# Shaping a nanobody against NrdR

This site on the transcriptional repressor NrdR poses a mixed chemical problem. Its helices expose hydrophobic side chains right beside lysines, arginines and an acidic loop, so a binder has to cover greasy surface without stranding charges away from water.

The target sequence: MKKKLRRGMLKALEKRPVNSDDIEMSISHIKSQLRATGEREVSASMVGNLVMEALKKLDKVAYIRFASVYRSFEDIREFGEEIAKLQD

The starting nanobody: QVQLVESGGGLVQPGGSLRLSCAASGFSISTALMTWVRQAPGKGPEWIADILGGIITYRDDSTKGRFTISRDNAKNTLYLQMTSLKPEDTALYYCTAEILLFRIYLPGDEYRGPGTQVTVSS

Computed backbone of the complex, before any changes:
């Protein structure tokens, strides 16, 4: 779980201009949110949603990279809807 | 078949302007992260700017006041407008595409054109 969280974040942020301190703070925040649920087992969908929220704040491209895999975009409308969420 | 073809390079005097084009085929640029990169002899690649879905998502600080990335979805073409050119801008300029619809996050799913040479000299 912990290893997959970090790996997924770093993969989405590959070659993006985000410093390591911000990445580590985001990982820490996600872990804190997961502990706050008090649940012994955490679903993959819950972790994925938290990661997407973090990436949206860190880097828009990383968000779309992750969202495209996590939601398995196969429709240009779904892709367009996610892109629209990044604009004001 | 995915193809990227750059054009618009050439020899220009300092202070001049050029508009580079990157014509894409085999995919829609609206579904891709499109990037301009340059590489001067003896130096590593420098990422200039990228654009995703009409949103400029990165601009290098050293050129962002002089270089503007844009696109035309109808022509499936990426552009780089370059102004106030300096000798240190001399490089091979090429575009890359990371297609984000369909086969997402596979290593090697980034495509690159052959580039267009920009030479800024008196």
């Amino acid at each position: 779980m912990k290893k997959k969280l970090r790996r997924g974040m770093l993969k989405a942020l590959e070659k993006r201009p985000v410093n390591s301190d911000d990445i580590e703070m985001s990982i820490s925040h996600i872990k804190s949110q997961l502990r706050a649920t008090g649940e012994r087992e955490v679903s993959a969908s819950m972790v994925g949603n938290l990661v997407m929220e973090a990436l949206k704040k860190l880097d828009k491209v990383a968000y779309i990279r992750f969202a495209s895999v996590y939601r398995s975009f196969e429709d240009i409308r779904e892709f367009g809807e996610e892109i629209a969420k990044l604009q004001d | 078949q995915v193809q990227l073809v750059e054009s618009g390079g050439g020899l220009v005097q300092p202070g001049g302007s050029l508009r580079l084009s990157c014509a894409a085929s085999g995919f829609s640029i609206s579904t891709a992260l499109m990037t301009w990169v340059r590489q001067a002899p003896g130096k590593g690649p420098e990422w200039i700017a990228d654009i995703l879905g009409g949103i400029i998502t990165y601009r290098d600080d050293s050129t962002k006041g002089r270089f503007t990335i844009s696109r035309d979805n109808a022509k499936n073409t990426l552009y780089l407008q370059m102004t106030s050119l300096k000798p240190e801008d001399t490089a091979l300029y090429y575009c890359t595409a990371e297609i984000l619809l369909f086969r997402i996050y596979l290593p090697g799913d980034e495509y690159r054109g052959p580039g267009t040479q920009v030479t800024v000299s008196s």

All structures and outcomes here are computed predictions, untested by experiment. Residues are numbered sequentially along each chain, not by an antibody scheme.

In the starting model, the nanobody's CDR2 and CDR3 loops made most of the contacts. Its Asp50, Glu98 and Glu110 formed salt bridges with target Arg16, Arg65 and Lys15, respectively. Each design added one mutation to the parent sequence, meaning the best design up to that point.

## 1. Leu100Asn

Binder Leu100, in CDR3, rested against target Ile64, Arg65 and Phe79. Asparagine reduced predicted binding, and the nanobody could not be placed reliably. A short polar amide is probably a poor partner for this largely nonpolar surface, and leucine stayed.

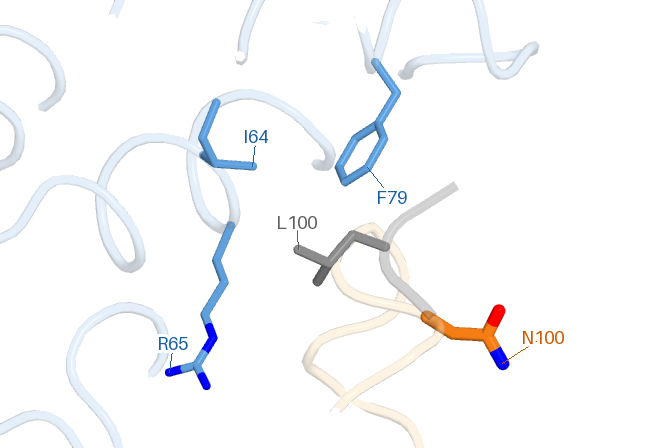
Leu100Asn, with the old side chain in gray, the new one in orange, and target Ile64, Arg65 and Phe79 in blue. Dashes in these pictures mark polar contacts in a single prediction; the text counts only contacts that most of the models share.

## 2. Phe102Gly

Phe102 in CDR3 only grazed target Phe73 and Glu74. With glycine, predicted binding improved, and this became the parent sequence. Gly102 formed a backbone-to-backbone hydrogen bond with target Phe73, while binder Leu106 gained contact with target Arg65. Shedding an underused ring may have let the main chain approach more closely.

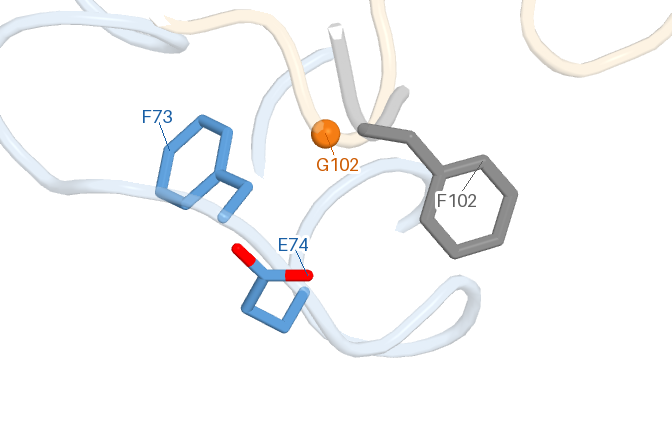
Phe102Gly beside target Phe73 and Glu74.

## 3. Leu100Ile

In the new parent sequence, binder Leu100 touched target Ile64 and Phe79. Its isomer reduced predicted binding and was set aside. Ile100 kept both contacts, but binder Leu106 lost target Lys11, Arg65 and Val69, while binder Tyr105 picked up that lysine. Branching nearer the backbone may have shifted the loop.

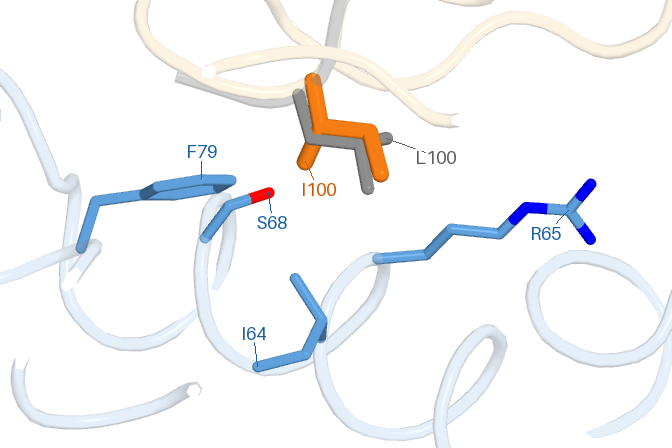
Leu100Ile with target Ile64, Arg65, Ser68 and Phe79.

## 4. Leu101Gly

Leu101 in CDR3 lay across target Phe73, Glu74, Asp75, Ile76 and Phe79. Predicted binding was greatly reduced with glycine, so leucine remained. No dependable binding geometry emerged, probably because a side chain covering much of this target loop was gone.

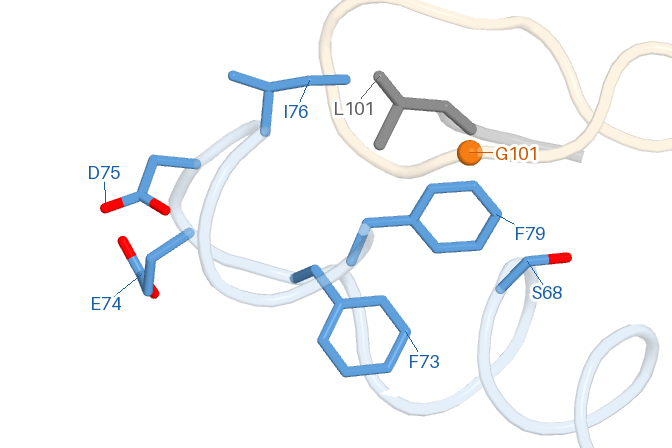
Leu101Gly among target Ser68, Phe73, Glu74, Asp75, Ile76 and Phe79.

## 5. Leu100Gln

Glutamine replaced the CDR3 leucine that sat against target Ile64 and Phe79. It sharply reduced predicted binding and was dropped. The nanobody's placement was uncertain, as with asparagine, suggesting that a longer reach does not make an amide suit this patch.

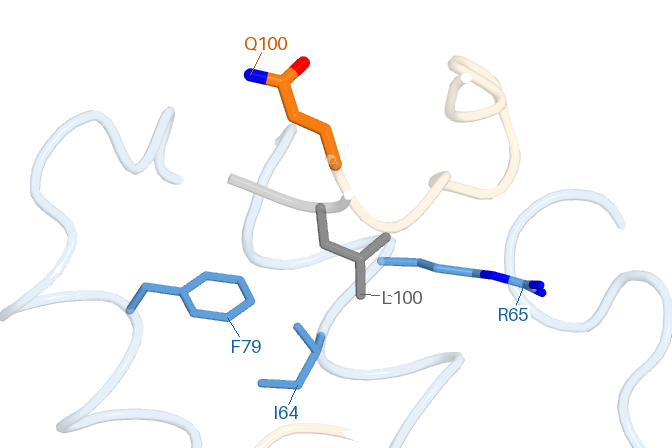
Leu100Gln laid onto the parent's pose, near target Ile64, Arg65 and Phe79.

## 6. Thr31Arg

Thr31 in CDR1 contacted target Ile76. Predicted binding was reduced with arginine, and threonine was kept. Arg31 still reached that isoleucine, but binder Leu106 lost target Lys11, Arg65 and Val69. Accommodating a long, charged side chain may have tilted the nanobody.

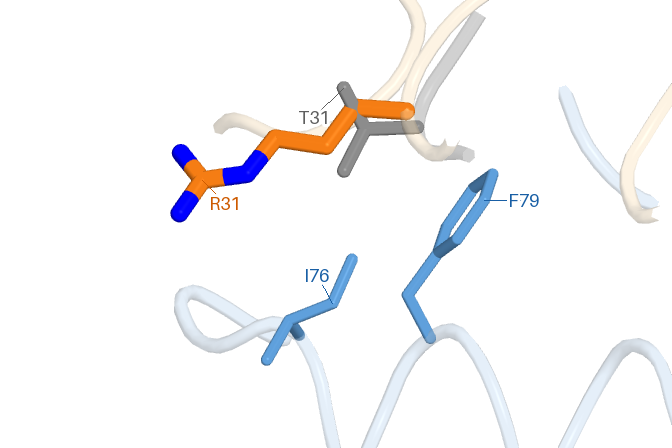
Thr31Arg near target Ile76 and Phe79.

## 7. Tyr105Ile

Tyr105 in CDR3 made only glancing contact with target Val69. The mutation reduced predicted binding and was not carried forward. Ile105 brushed the same valine, so the contacts do not explain the loss.

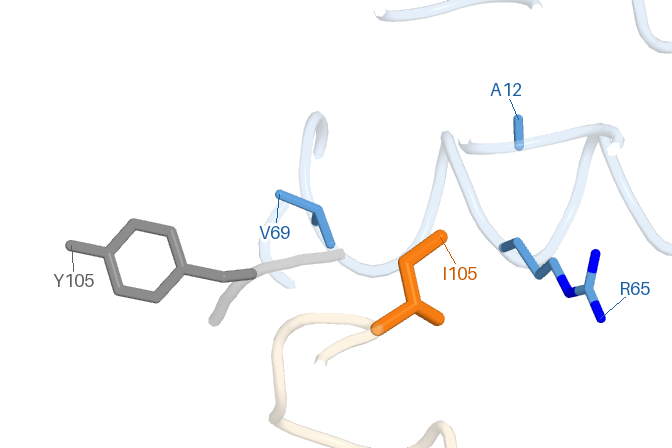
Tyr105Ile, with the old binder laid onto the new pose, near target Ala12, Arg65 and Val69.

## 8. Thr57Tyr

Thr57 in CDR2 touched target Val61 and hydrogen-bonded through its backbone to target Arg16. Tyrosine gave reduced predicted binding, leaving the parent sequence in place. Tyr57 met target Asp59 and Val61 and bonded to the backbone of target Lys60, but the Arg16 bond disappeared. Binder Ile55 traded target Gln87 for Lys60, and binder Tyr58 and Leu100 lost target Pro17 and Ile64, respectively. The ring seems to have made its contacts at the expense of the wider fit.

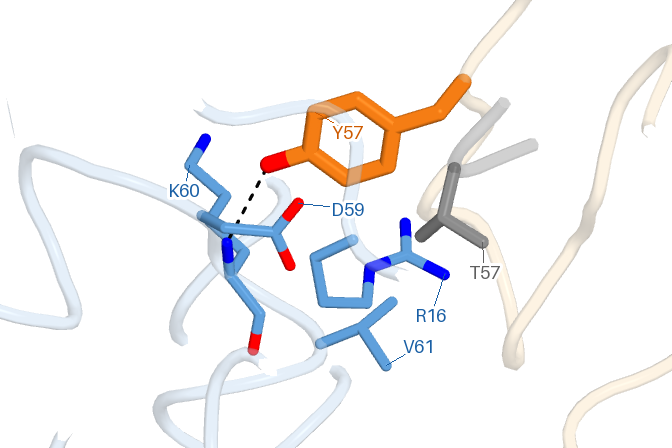
Thr57Tyr with target Arg16, Asp59, Lys60 and Val61.

## 9. Ser28Gly

Ser28 in CDR1 had no consistent contact with NrdR. Predicted binding was essentially unchanged, and serine stayed. Glycine found no lasting partner either, as expected for a position outside the interface.

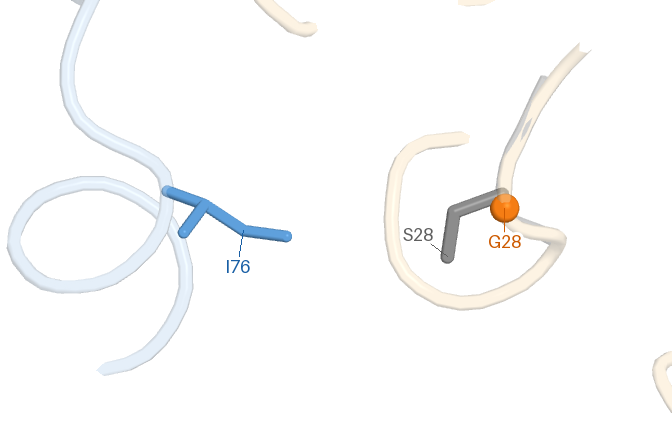
Ser28Gly shown with target Ile76.

## 10. Arg103Asn

Arg103 in CDR3 held its positive charge close to that of target Arg65. Asparagine greatly reduced predicted binding and was discarded. The model no longer settled on a convincing complex. Removing a like charge would ordinarily be expected to help, so the contacts offer no explanation; perhaps a long, basic side chain supports the loop's shape.

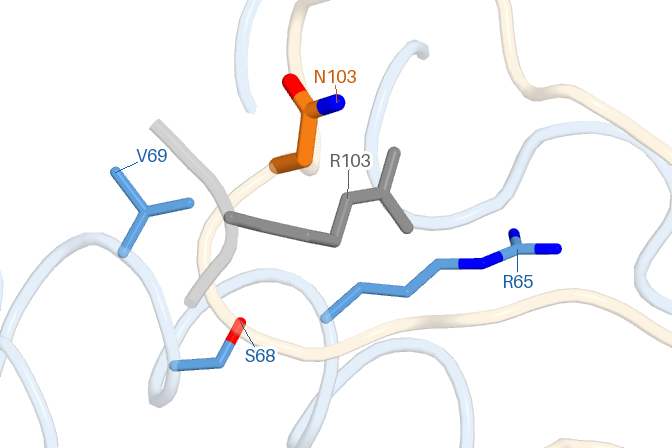
Arg103Asn beside target Arg65, Ser68 and Val69.

## 11. Pro107Gly

Pro107 in CDR3 skimmed target Glu14. Glycine improved predicted binding and joined Phe102Gly in the parent sequence. Gly107 itself only brushed target Lys11, but contacts shifted in CDR2. The backbone of binder Gly54 hydrogen-bonded to target Gln87, and binder Ile55 moved from that glutamine to target Lys60. Binder Thr57 left target Val61 and replaced its backbone bond to target Arg16 with a side-chain one. Releasing proline's constraint may have let the whole nanobody reseat.

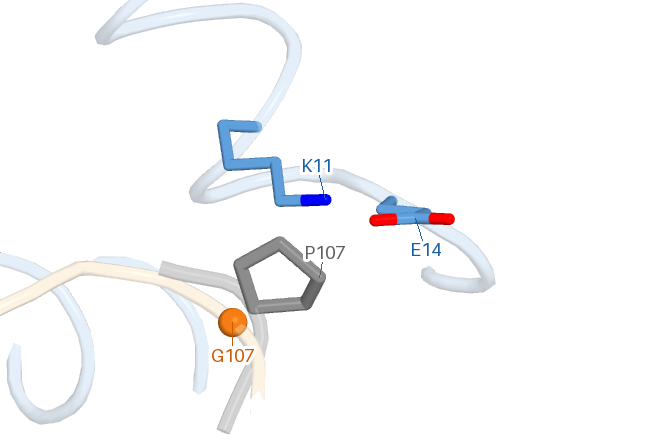
Pro107Gly near target Lys11 and Glu14.

## 12. Leu100Ile

Binder Leu100 now lay against target Arg65 and Phe79, with a backbone hydrogen bond to target Ser68. In this background, isoleucine greatly reduced predicted binding, and leucine was retained. Ile100 kept the packing but not the hydrogen bond. Binder Leu106 lost target Arg65 and Phe66, although binder Thr31 gained target Phe79 and binder Tyr105 gained target Arg65. Again, the altered branching appears to have disturbed CDR3.

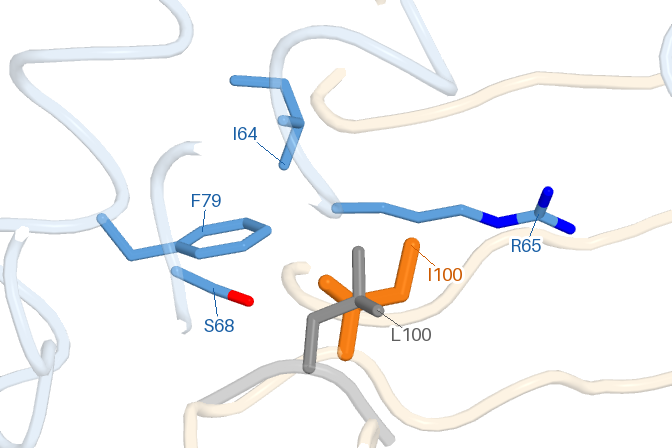
Leu100Ile among target Ile64, Arg65, Ser68 and Phe79.

## 13. Ser30Leu

Ser30 in CDR1 was just within reach of target Ile76 and Phe79. Predicted binding improved with leucine, which entered the parent sequence. Leu30 settled against target Ile76, plausibly burying more hydrophobic surface, though binder Leu106 lost contact with target Arg65.

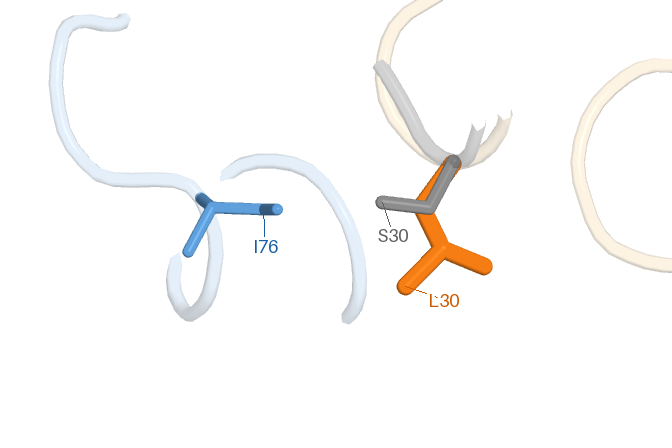
Ser30Leu beside target Ile76 and Phe79.

## 14. Asp50Gln

Asp50 in CDR2 formed a salt bridge with target Arg16. The neutral amide reduced predicted binding, so aspartate stayed. Gln50 still hydrogen-bonded to the arginine, but binder Thr57 lost its own bond there and returned to target Val61. Binder Leu52 lost target Phe79, and binder Ile55 slipped from target Lys60 back to Gln87. The charge pair probably helps hold CDR2 in position.

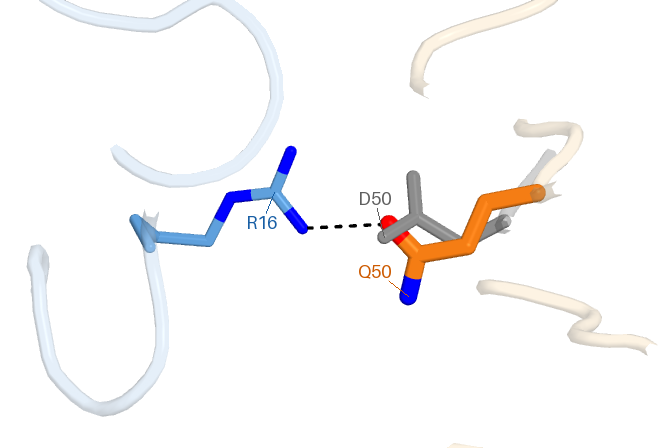
Asp50Gln with target Arg16.

## 15. Arg103Lys

Binder Arg103 by now made light contact with target Arg65, Ser68 and Val69. Lysine left predicted binding about unchanged and was not adopted. Lys103 leaned on target Val69. Together with the asparagine result, this suggests that length, positive charge or both matter here.

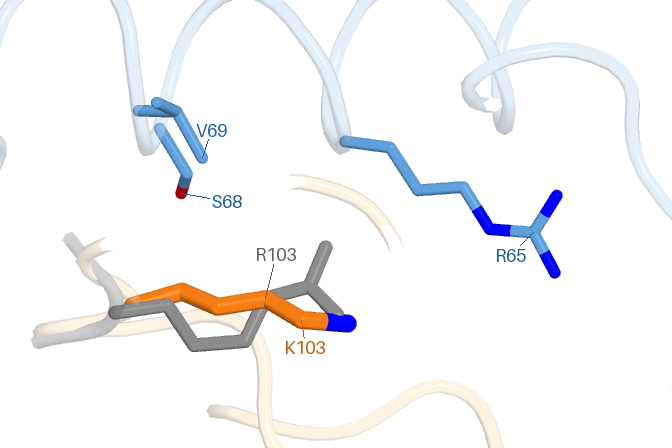
Arg103Lys near target Arg65, Ser68 and Val69.

## 16. Leu52Tyr

Leu52 in CDR2 sat among target Val61, Ile64, Phe79 and Ile83. Predicted binding was sharply reduced with tyrosine, and the parent sequence stood. The variant had no reliable bound arrangement, likely because a bulky ring with a polar tip does not fit this hydrophobic cluster.

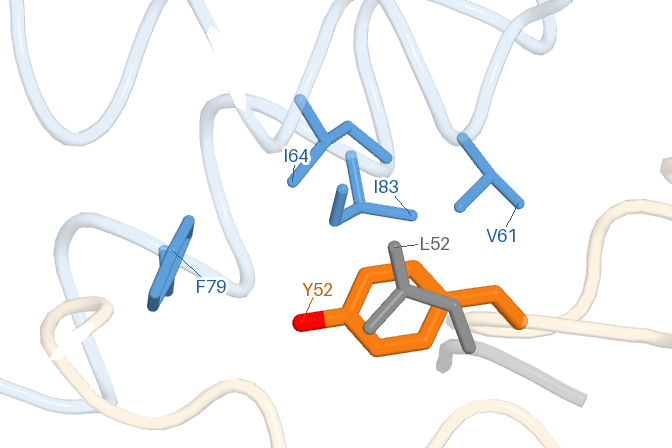
Leu52Tyr among target Val61, Ile64, Phe79 and Ile83.

## What NrdR wants from a binder

The best overall was design 13, carrying Ser30Leu/Phe102Gly/Pro107Gly, with predicted binding greatly improved over the start and a confidently modelled interface.

Its sequence: QVQLVESGGGLVQPGGSLRLSCAASGFSILTALMTWVRQAPGKGPEWIADILGGIITYRDDSTKGRFTISRDNAKNTLYLQMTSLKPEDTALYYCTAEILLGRIYLGGDEYRGPGTQVTVSS

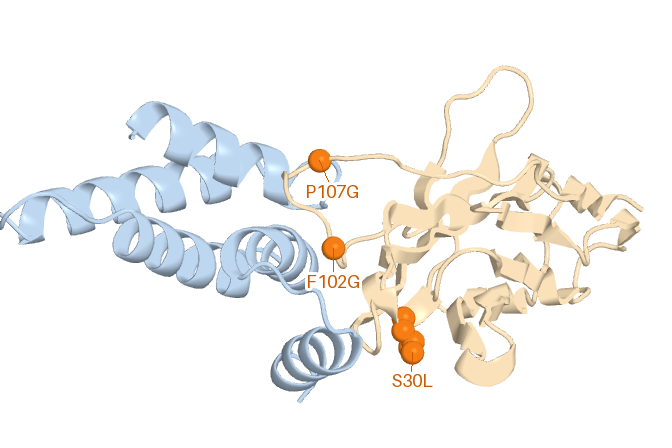
The final complex, with NrdR in pale blue, the nanobody in pale orange and Ser30Leu/Phe102Gly/Pro107Gly as orange spheres.

The predictions favor an interface built around leucines. Binder Leu52 covered target Val61, Ile64, Phe79 and Ile83, while binder Leu100 and Leu101 converged on target Phe79. Binder Leu30 and Thr31 joined Leu101 around target Ile76, and binder Leu106 extended the contact to target Gly8, Lys11, Phe66 and Val69.

Around that core, they favor acidic partners for the target's basic residues: binder Asp50 for Arg16, Glu98 for Arg65 and Glu110 for Lys15, though only the first pair was probed by mutation. In CDR3, they favor glycine at 102 and 107, a long basic residue at 103, and tyrosine over isoleucine at 105.

The binder changes they argue against are amides or isoleucine at 100, glycine at 101, asparagine at 103, tyrosine at 52 or 57, arginine at 31, and a neutral glutamine at 50.